# Design review: a nanobody against a Sorangium STAS/SEC14 domain-containing protein

The starting design is a nanobody that sits across the N-terminal segment, a nearby loop and the end of a helix in a STAS/SEC14 domain-containing protein from Sorangium. All structures and binding effects here are computed rather than measured.

Target sequence: MLELLRNAHHTVTIDPVSQIARVTRSALPSESVAQFEELWMEVSRALDRVDRHRLCLLIDLRAAVGRNDPQFEAAMQRIRPPVMGRFRRVAILVRTTAGALQIQRHFREDGIDRMIGSDEARLLDYLREAPARVR

Starting nanobody: QVQLQESGGGLVQAGGSLRLSCAASAAGITPNWLGWYRQAPGKERAAAAAASSEGTTRAADSVKGRFTISRDNAKNTVYLQMNSLKPEDTAVYYCAAWVLTDYLKTYWGQGTQVTVSS

Predicted complex (target, then binder):
Amino acid sequence: MLELLRNAHHTVTIDPVSQIARVTRSALPSESVAQFEELWMEVSRALDRVDRHRLCLLIDLRAAVGRNDPQFEAAMQRIRPPVMGRFRRVAILVRTTAGALQIQRHFREDGIDRMIGSDEARLLDYLREAPARVR
Amino acid sequence: QVQLQESGGGLVQAGGSLRLSCAASAAGITPNWLGWYRQAPGKERAAAAAASSEGTTRAADSVKGRFTISRDNAKNTVYLQMNSLKPEDTAVYYCAAWVLTDYLKTYWGQGTQVTVSS
């Protein structure tokens, strides 16, 4: 794996064989909404060091501590485009089916369908199945 | 900048072996990853195998057990040993290099033809 970022909250790596970028969130909670946003924008800057159009993205949230309060939900909506944009496909890996359903509700609010789930192998298969290319 | 020179392609009978070489020339730069992609007629370019500067290797499931990648950092060269070749391995094989400085840049070679006859 090629490492783009490693700090207490996030690890960002690339697999050159599968061409999948992976963001892994640790269990360490954010201390504030401002820190939450800056930490995710640091991930976005790390991902900007690569040509996103040639890669798929897997965001691994299995260790993350969930937050449901409106300030964190609003912050998640603000960071989502800069973090997830321009990739060929995006998958979000969560620990539980309930967590997957809650995150998927936010995606429908944005009108973007992406795969989320708790089965890593299924999500990796989704990312590896490229759609037909337009020439 | 990084320039890649592939060699070792050619025609081989099914069940045979072939060894590809790729030398990367880049003053003062050791690519983070060197590897091989292949493109069969009418198909998209797909990864075959890659090796990191730190000794980690990766291979696609379709070639595991038959293809072995090795890397000589002193020569900035990666080798692909292809054994038990099948007609479906017929493709143009491209060397690729990943170099991370401020930005990740990917460099490609010109490609070398591998043809496996039945």

Numbering is sequential along each chain, not an antibody scheme. The binder's CDR3, from Leu100 to Leu104, lies against target Leu2, Leu4, Arg49 and Val50, with backbone hydrogen bonds to Arg49. Binder Trp33, Tyr37, Ala47, Arg58 and Trp98 surround the target loop of Asp15, Pro16 and Val17. Every change is made to the binder, starting from the best design so far, the current lead.

## Round 1: Leu104Phe

Leu104 in CDR3 rests against target Leu2 and Val50, and its backbone hydrogen-bonds to that of Arg49. Following Leu104Phe, the target is predicted to be bound worse than by the starting design, which remains the lead. No reliable pose emerges, but the rigid ring may be too bulky for the space leucine fills.

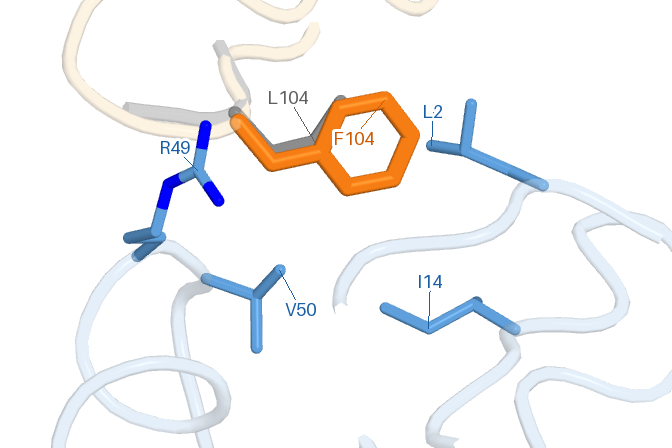
Leu104Phe, with the old side chain in gray, the new one in orange, and target Leu2, Ile14, Arg49 and Val50 in blue. These views use one predicted model apiece and draw its polar contacts as dashes; the description keeps to bonds found in a majority of the models.

## Round 2: Asp102Asn

Asp102 in CDR3 hydrogen-bonds to target Arg49 through its backbone. Per the model, binding after Asp102Asn moves upward, and this variant becomes the current lead. The hydrogen bond persists, so the contacts do not explain the gain. Removing a negative charge may help, since target Arg49 is flanked by acidic Asp48 and Asp51.

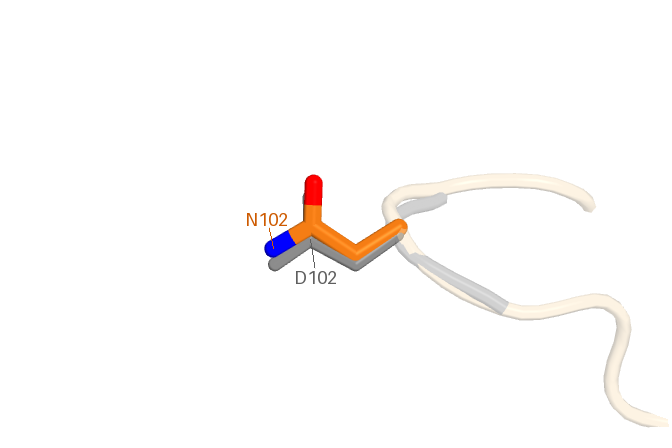
Asp102Asn, with no target residue close enough to be drawn.

## Round 3: Trp98Val

Trp98 in CDR3 lies against target Ile14 and Pro16 in the current lead. The predicted result of Trp98Val is a setback, so tryptophan stays. The variant cannot be placed with confidence. Valine is probably too short to cover the nonpolar surface that the indole ring reaches.

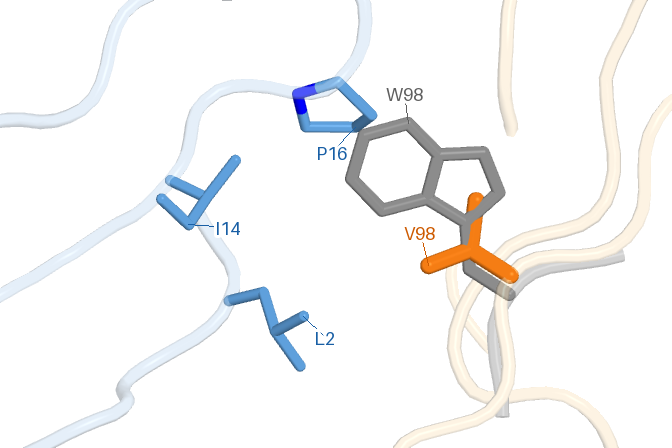
Trp98Val beside target Leu2, Ile14 and Pro16.

## Round 4: Asn32Arg + Asn102Leu

Asn32 in CDR1 touches target Leu2, while the backbone of Asn102 bonds to target Arg49. Together the changes hurt predicted binding and are dropped. The pose is uncertain, and neither change can be blamed alone. Arginine may sit poorly beside the target's leucine, or the new leucine may be left exposed to water.

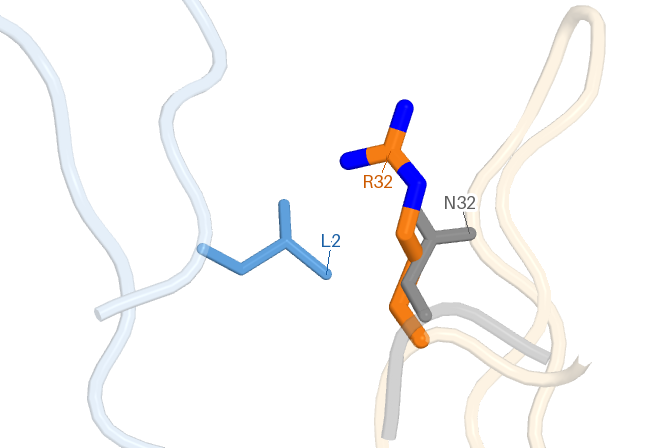
Asn32Arg beside target Leu2.

## Round 5: Val99Ile + Asn102Asp

Val99 in CDR3 has no consistent contact with the target, and Asn102 holds its backbone bond to target Arg49. Following both changes, the target is expected to be bound worse than by the current lead. There is no dependable pose. Restoring aspartate undoes round 2 and probably contributes, while the effect of the larger isoleucine is unresolved.

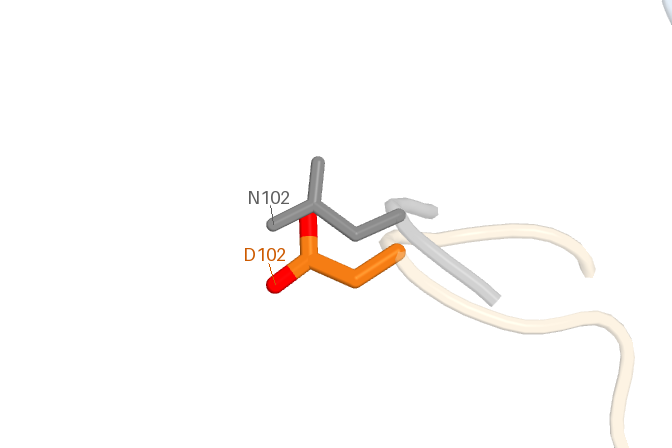
Asn102Asp, with no target residue near enough to show.

## Round 6: Asn102Arg

Asn102, which meets target Arg49 through its backbone, is replaced by a long, positive residue. Modelled binding moves neither clearly up nor down, and asparagine stays. Arg102 makes the same backbone bond, which suggests that this position accepts polar side chains of quite different lengths.

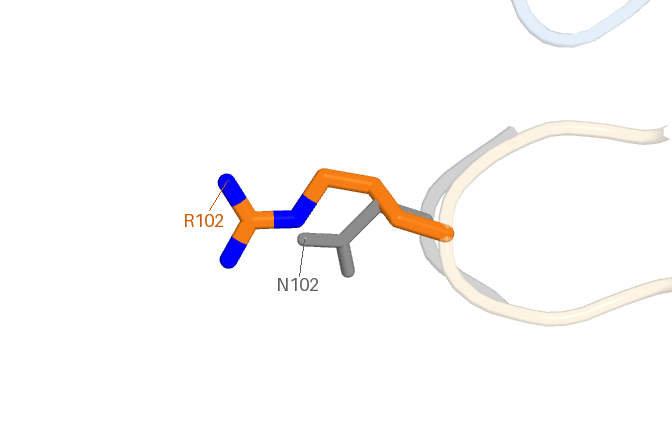
Asn102Arg, with no target residue within drawing distance.

## Round 7: Arg58His + Asn102Glu

Arg58 in CDR2 forms a salt bridge with target Asp15 and leans on Val17, while Asn102 bonds to target Arg49. The prediction for the pair is a large setback, and neither is kept. No trustworthy pose results. Shorter and mostly uncharged, histidine would probably lose the salt bridge, and glutamate returns a negative charge to position 102. Their shares cannot be separated.

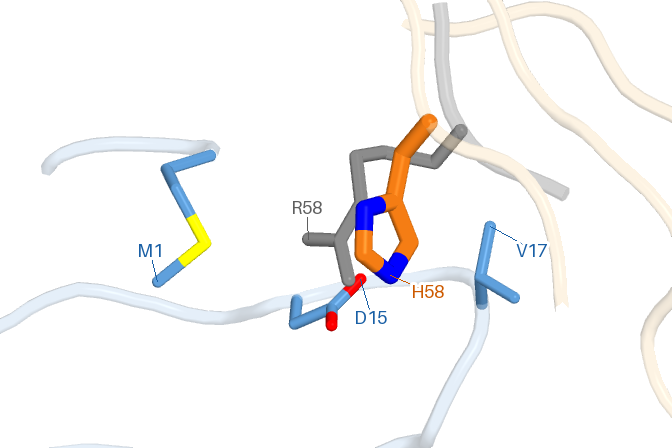
Arg58His beside target Met1, Asp15 and Val17.

## Round 8: Trp98Tyr + Tyr103Ser

In CDR3, Trp98 covers target Ile14 and Pro16, and Tyr103 lies along target Arg49. The two changes badly hurt computed binding, so the current lead stands. The variant has no well-defined placement. Shrinking both side chains plausibly removes surface from the target's loop and helix at once, though either loss could dominate.

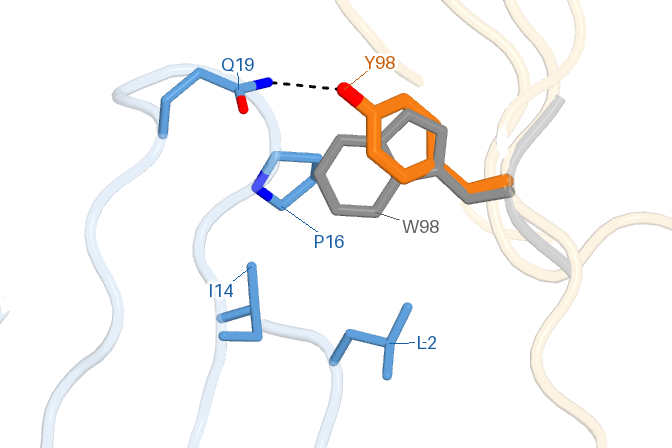
Trp98Tyr beside target Leu2, Ile14, Pro16 and Gln19.

## Round 9: Trp33Ile

Trp33 in CDR1 contacts target Met1 and Pro16. Following Trp33Ile, the target is predicted to be bound better, and the change joins Asn102 in the current lead. Ile33 keeps Pro16 and gives up Met1, while binder Ala50 now reaches target Pro16 and binder Trp98 reaches target Leu2. The smaller nonpolar side chain seems to let its neighbours settle closer.

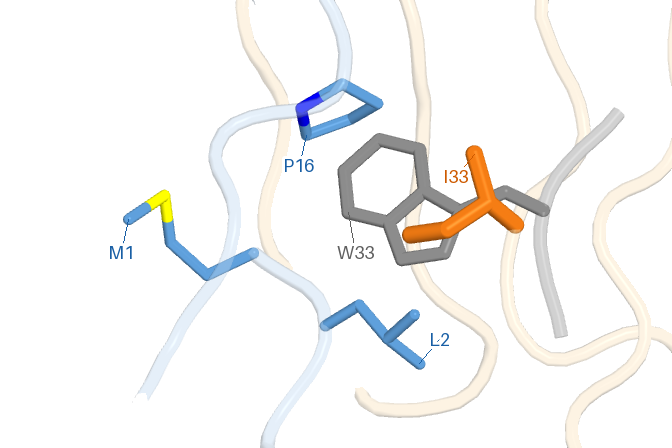
Trp33Ile beside target Met1, Leu2 and Pro16.

## Round 10: Arg58Val + Tyr103His

Arg58 pairs with target Asp15 and touches Val17, and Tyr103 rests on target Arg49. Per the model, binding moves upward, and both changes are carried forward. Val58 loses the salt bridge but contacts target Pro16 and Val17, while His103 stays against Arg49. A compact hydrophobic residue may suit this nonpolar stretch of loop, although the gain belongs to the pair.

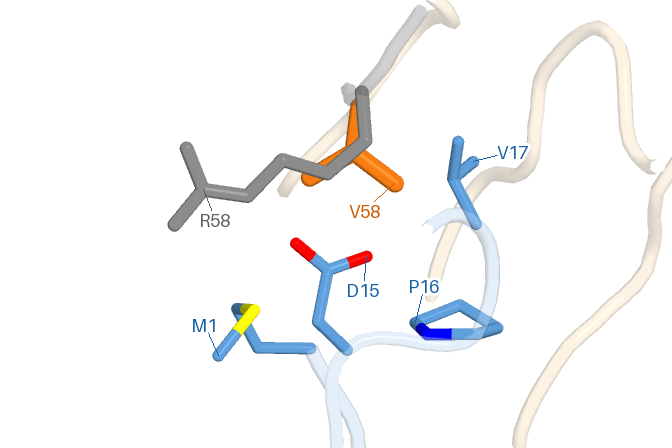
Arg58Val beside target Met1, Asp15, Pro16 and Val17.

## Round 11: Asn102Phe

In the current lead, Asn102 only grazes target Arg49. Asn102Phe amounts to a predicted setback and is dropped. Phe102 makes a backbone hydrogen bond to Arg49, so the contacts do not account for the loss. One possibility is that the hydrophobic ring finds nothing to bury itself against.

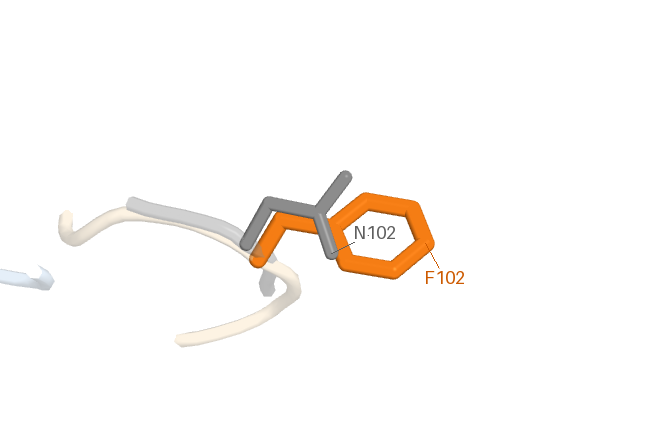
Asn102Phe, with no target residue close enough to appear.

## Round 12: Ala59Phe

Ala59 in CDR2 makes only marginal contact with target Val17. The Ala59Phe change is about neutral for predicted binding, and alanine stays. Phe59 likewise just brushes Val17, suggesting that the added ring lies mostly outside the interface.

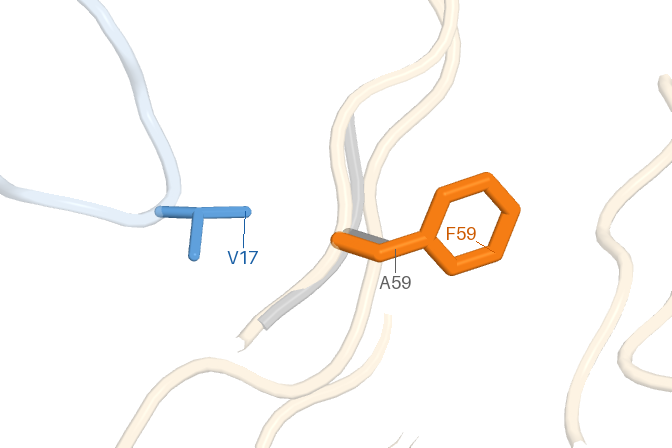
Ala59Phe beside target Val17.

## Round 13: Leu104Asn

Leu104 sits against target Leu2 and Val50, with its backbone bonded to Arg49. Following Leu104Asn, the target is expected to be bound far worse than by the current lead. No reliable pose is found. Asparagine is close to leucine in size, so the likely problem is a polar amide facing nonpolar side chains that offer it no hydrogen bonds.

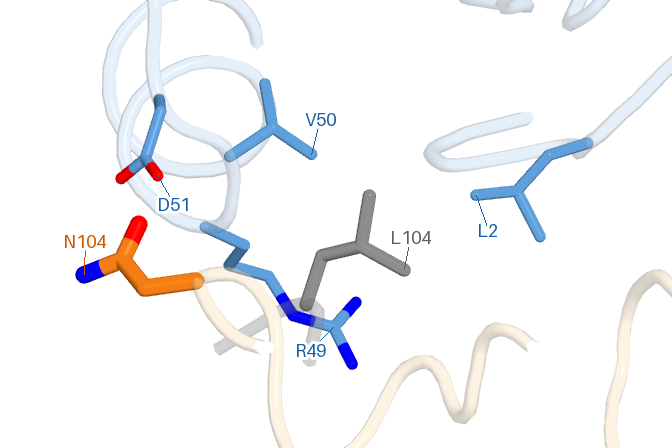
Leu104Asn laid onto the earlier design's pose, with target Leu2, Arg49, Val50 and Asp51.

## Round 14: Asn32Thr

Asn32 in CDR1 lies against target Leu2. Modelled binding after Asn32Thr moves downward, so asparagine is retained. Thr32 still touches Leu2, leaving the loss unexplained by contacts. Threonine branches next to the backbone and may favor a different shape for CDR1.

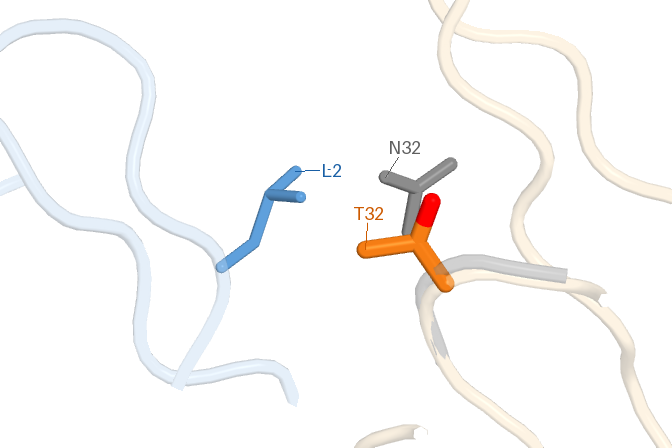
Asn32Thr beside target Leu2.

## Round 15: Leu104Ile

Leu104, the partner of target Leu2, Arg49 and Val50, is exchanged for its isomer. The computed result is a large setback, and leucine stays. Ile104 keeps the same contacts, backbone bond included, and binder Val58 gains one with target Asp15, so lost contacts are not the explanation. Isoleucine's earlier branch may fit less comfortably, implying that shape matters alongside hydrophobicity.

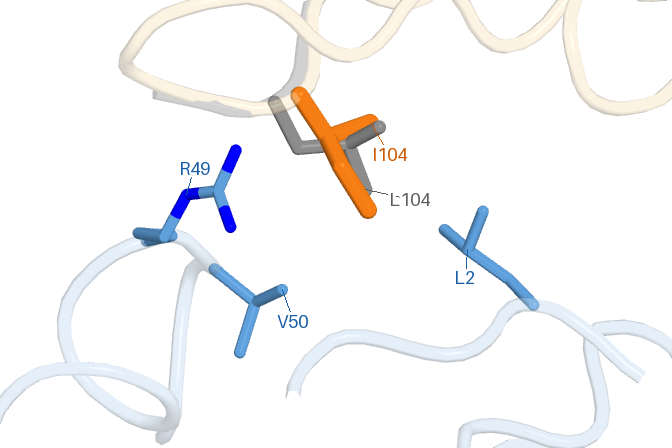
Leu104Ile beside target Leu2, Arg49 and Val50.

## Round 16: Leu104Trp

Leu104, lying against target Leu2 and Val50, now gives way to the largest aromatic side chain. The Leu104Trp change severely hurts predicted binding and is dropped. The complex cannot be modelled with confidence. As with phenylalanine, the ring probably crowds the site, and it may disturb the backbone bond to target Arg49.

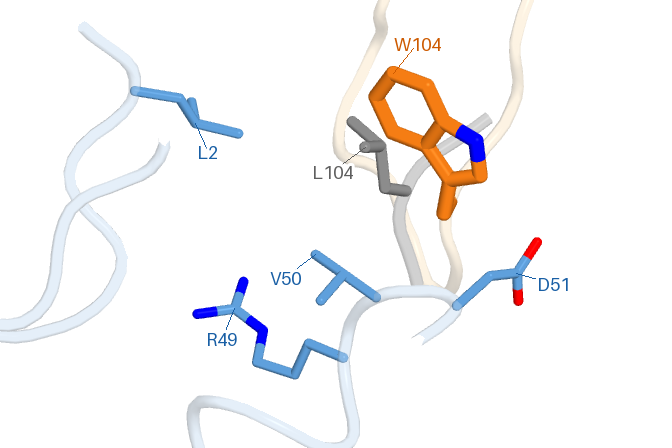
Leu104Trp laid onto the earlier design's pose, with target Leu2, Arg49, Val50 and Asp51.

## Round 17: Ile33Arg + His103Ile

In the current lead, Ile33 touches target Leu2 and Pro16, and His103 lies against target Arg49. Following both changes, the target is predicted to be bound far worse, and neither is kept. No dependable pose emerges. Burying arginine's charge on a nonpolar patch could be costly, as could losing the ring beside Arg49, but neither is tested alone.

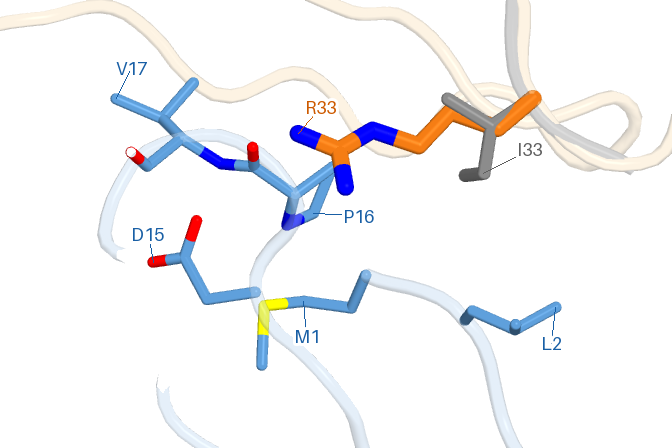
Ile33Arg laid onto the earlier design's pose, with target Met1, Leu2, Asp15, Pro16 and Val17.

## The final design

The best design is the lead from round 10, carrying Trp33Ile + Arg58Val + Asp102Asn + Tyr103His. It is predicted to bind far better than the starting design, with a confidently modelled interface.

Final nanobody: QVQLQESGGGLVQAGGSLRLSCAASAAGITPNILGWYRQAPGKERAAAAAASSEGTTVAADSVKGRFTISRDNAKNTVYLQMNSLKPEDTAVYYCAAWVLTNHLKTYWGQGTQVTVSS

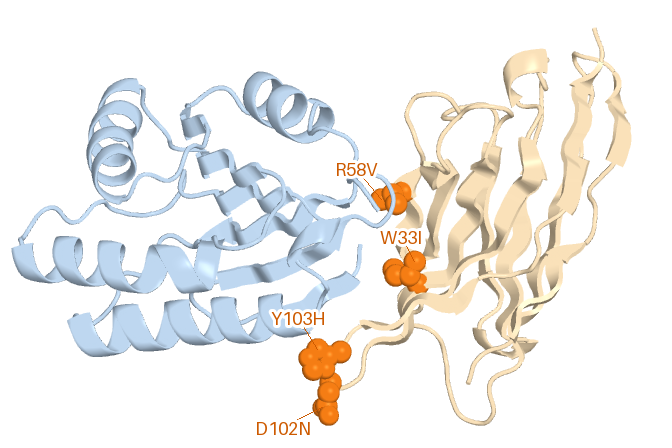
The whole final complex, with the target in pale blue, the binder in pale orange and the side chains that differ from the start as orange spheres.

## What this target wants from a binder

The predictions favor closely fitted nonpolar side chains against target Leu2, Pro16, Val17 and Val50, together with CDR3 backbone hydrogen bonds to target Arg49. Binder position 104 wants leucine, as the aromatic, polar and differently branched replacements all fare worse. Position 98 favors tryptophan over the small valine, whereas position 33 favors isoleucine over the bulky tryptophan. Val58 and His103 are favored as a pair, and with them the salt bridge to target Asp15 is dispensable.

At binder position 102 the predictions favor a polar, non-acidic residue such as asparagine or arginine, and argue against aspartate and phenylalanine. Position 32 prefers asparagine to threonine, and a ring at 59 adds nothing evident. Arginine at 32 or 33 and loss of the ring at 103 deserve caution, though they appear only in paired changes. Binder Tyr37, Ala47, Ala50, Leu100 and Thr101 also carry the modelled interface, but their preferences remain untested.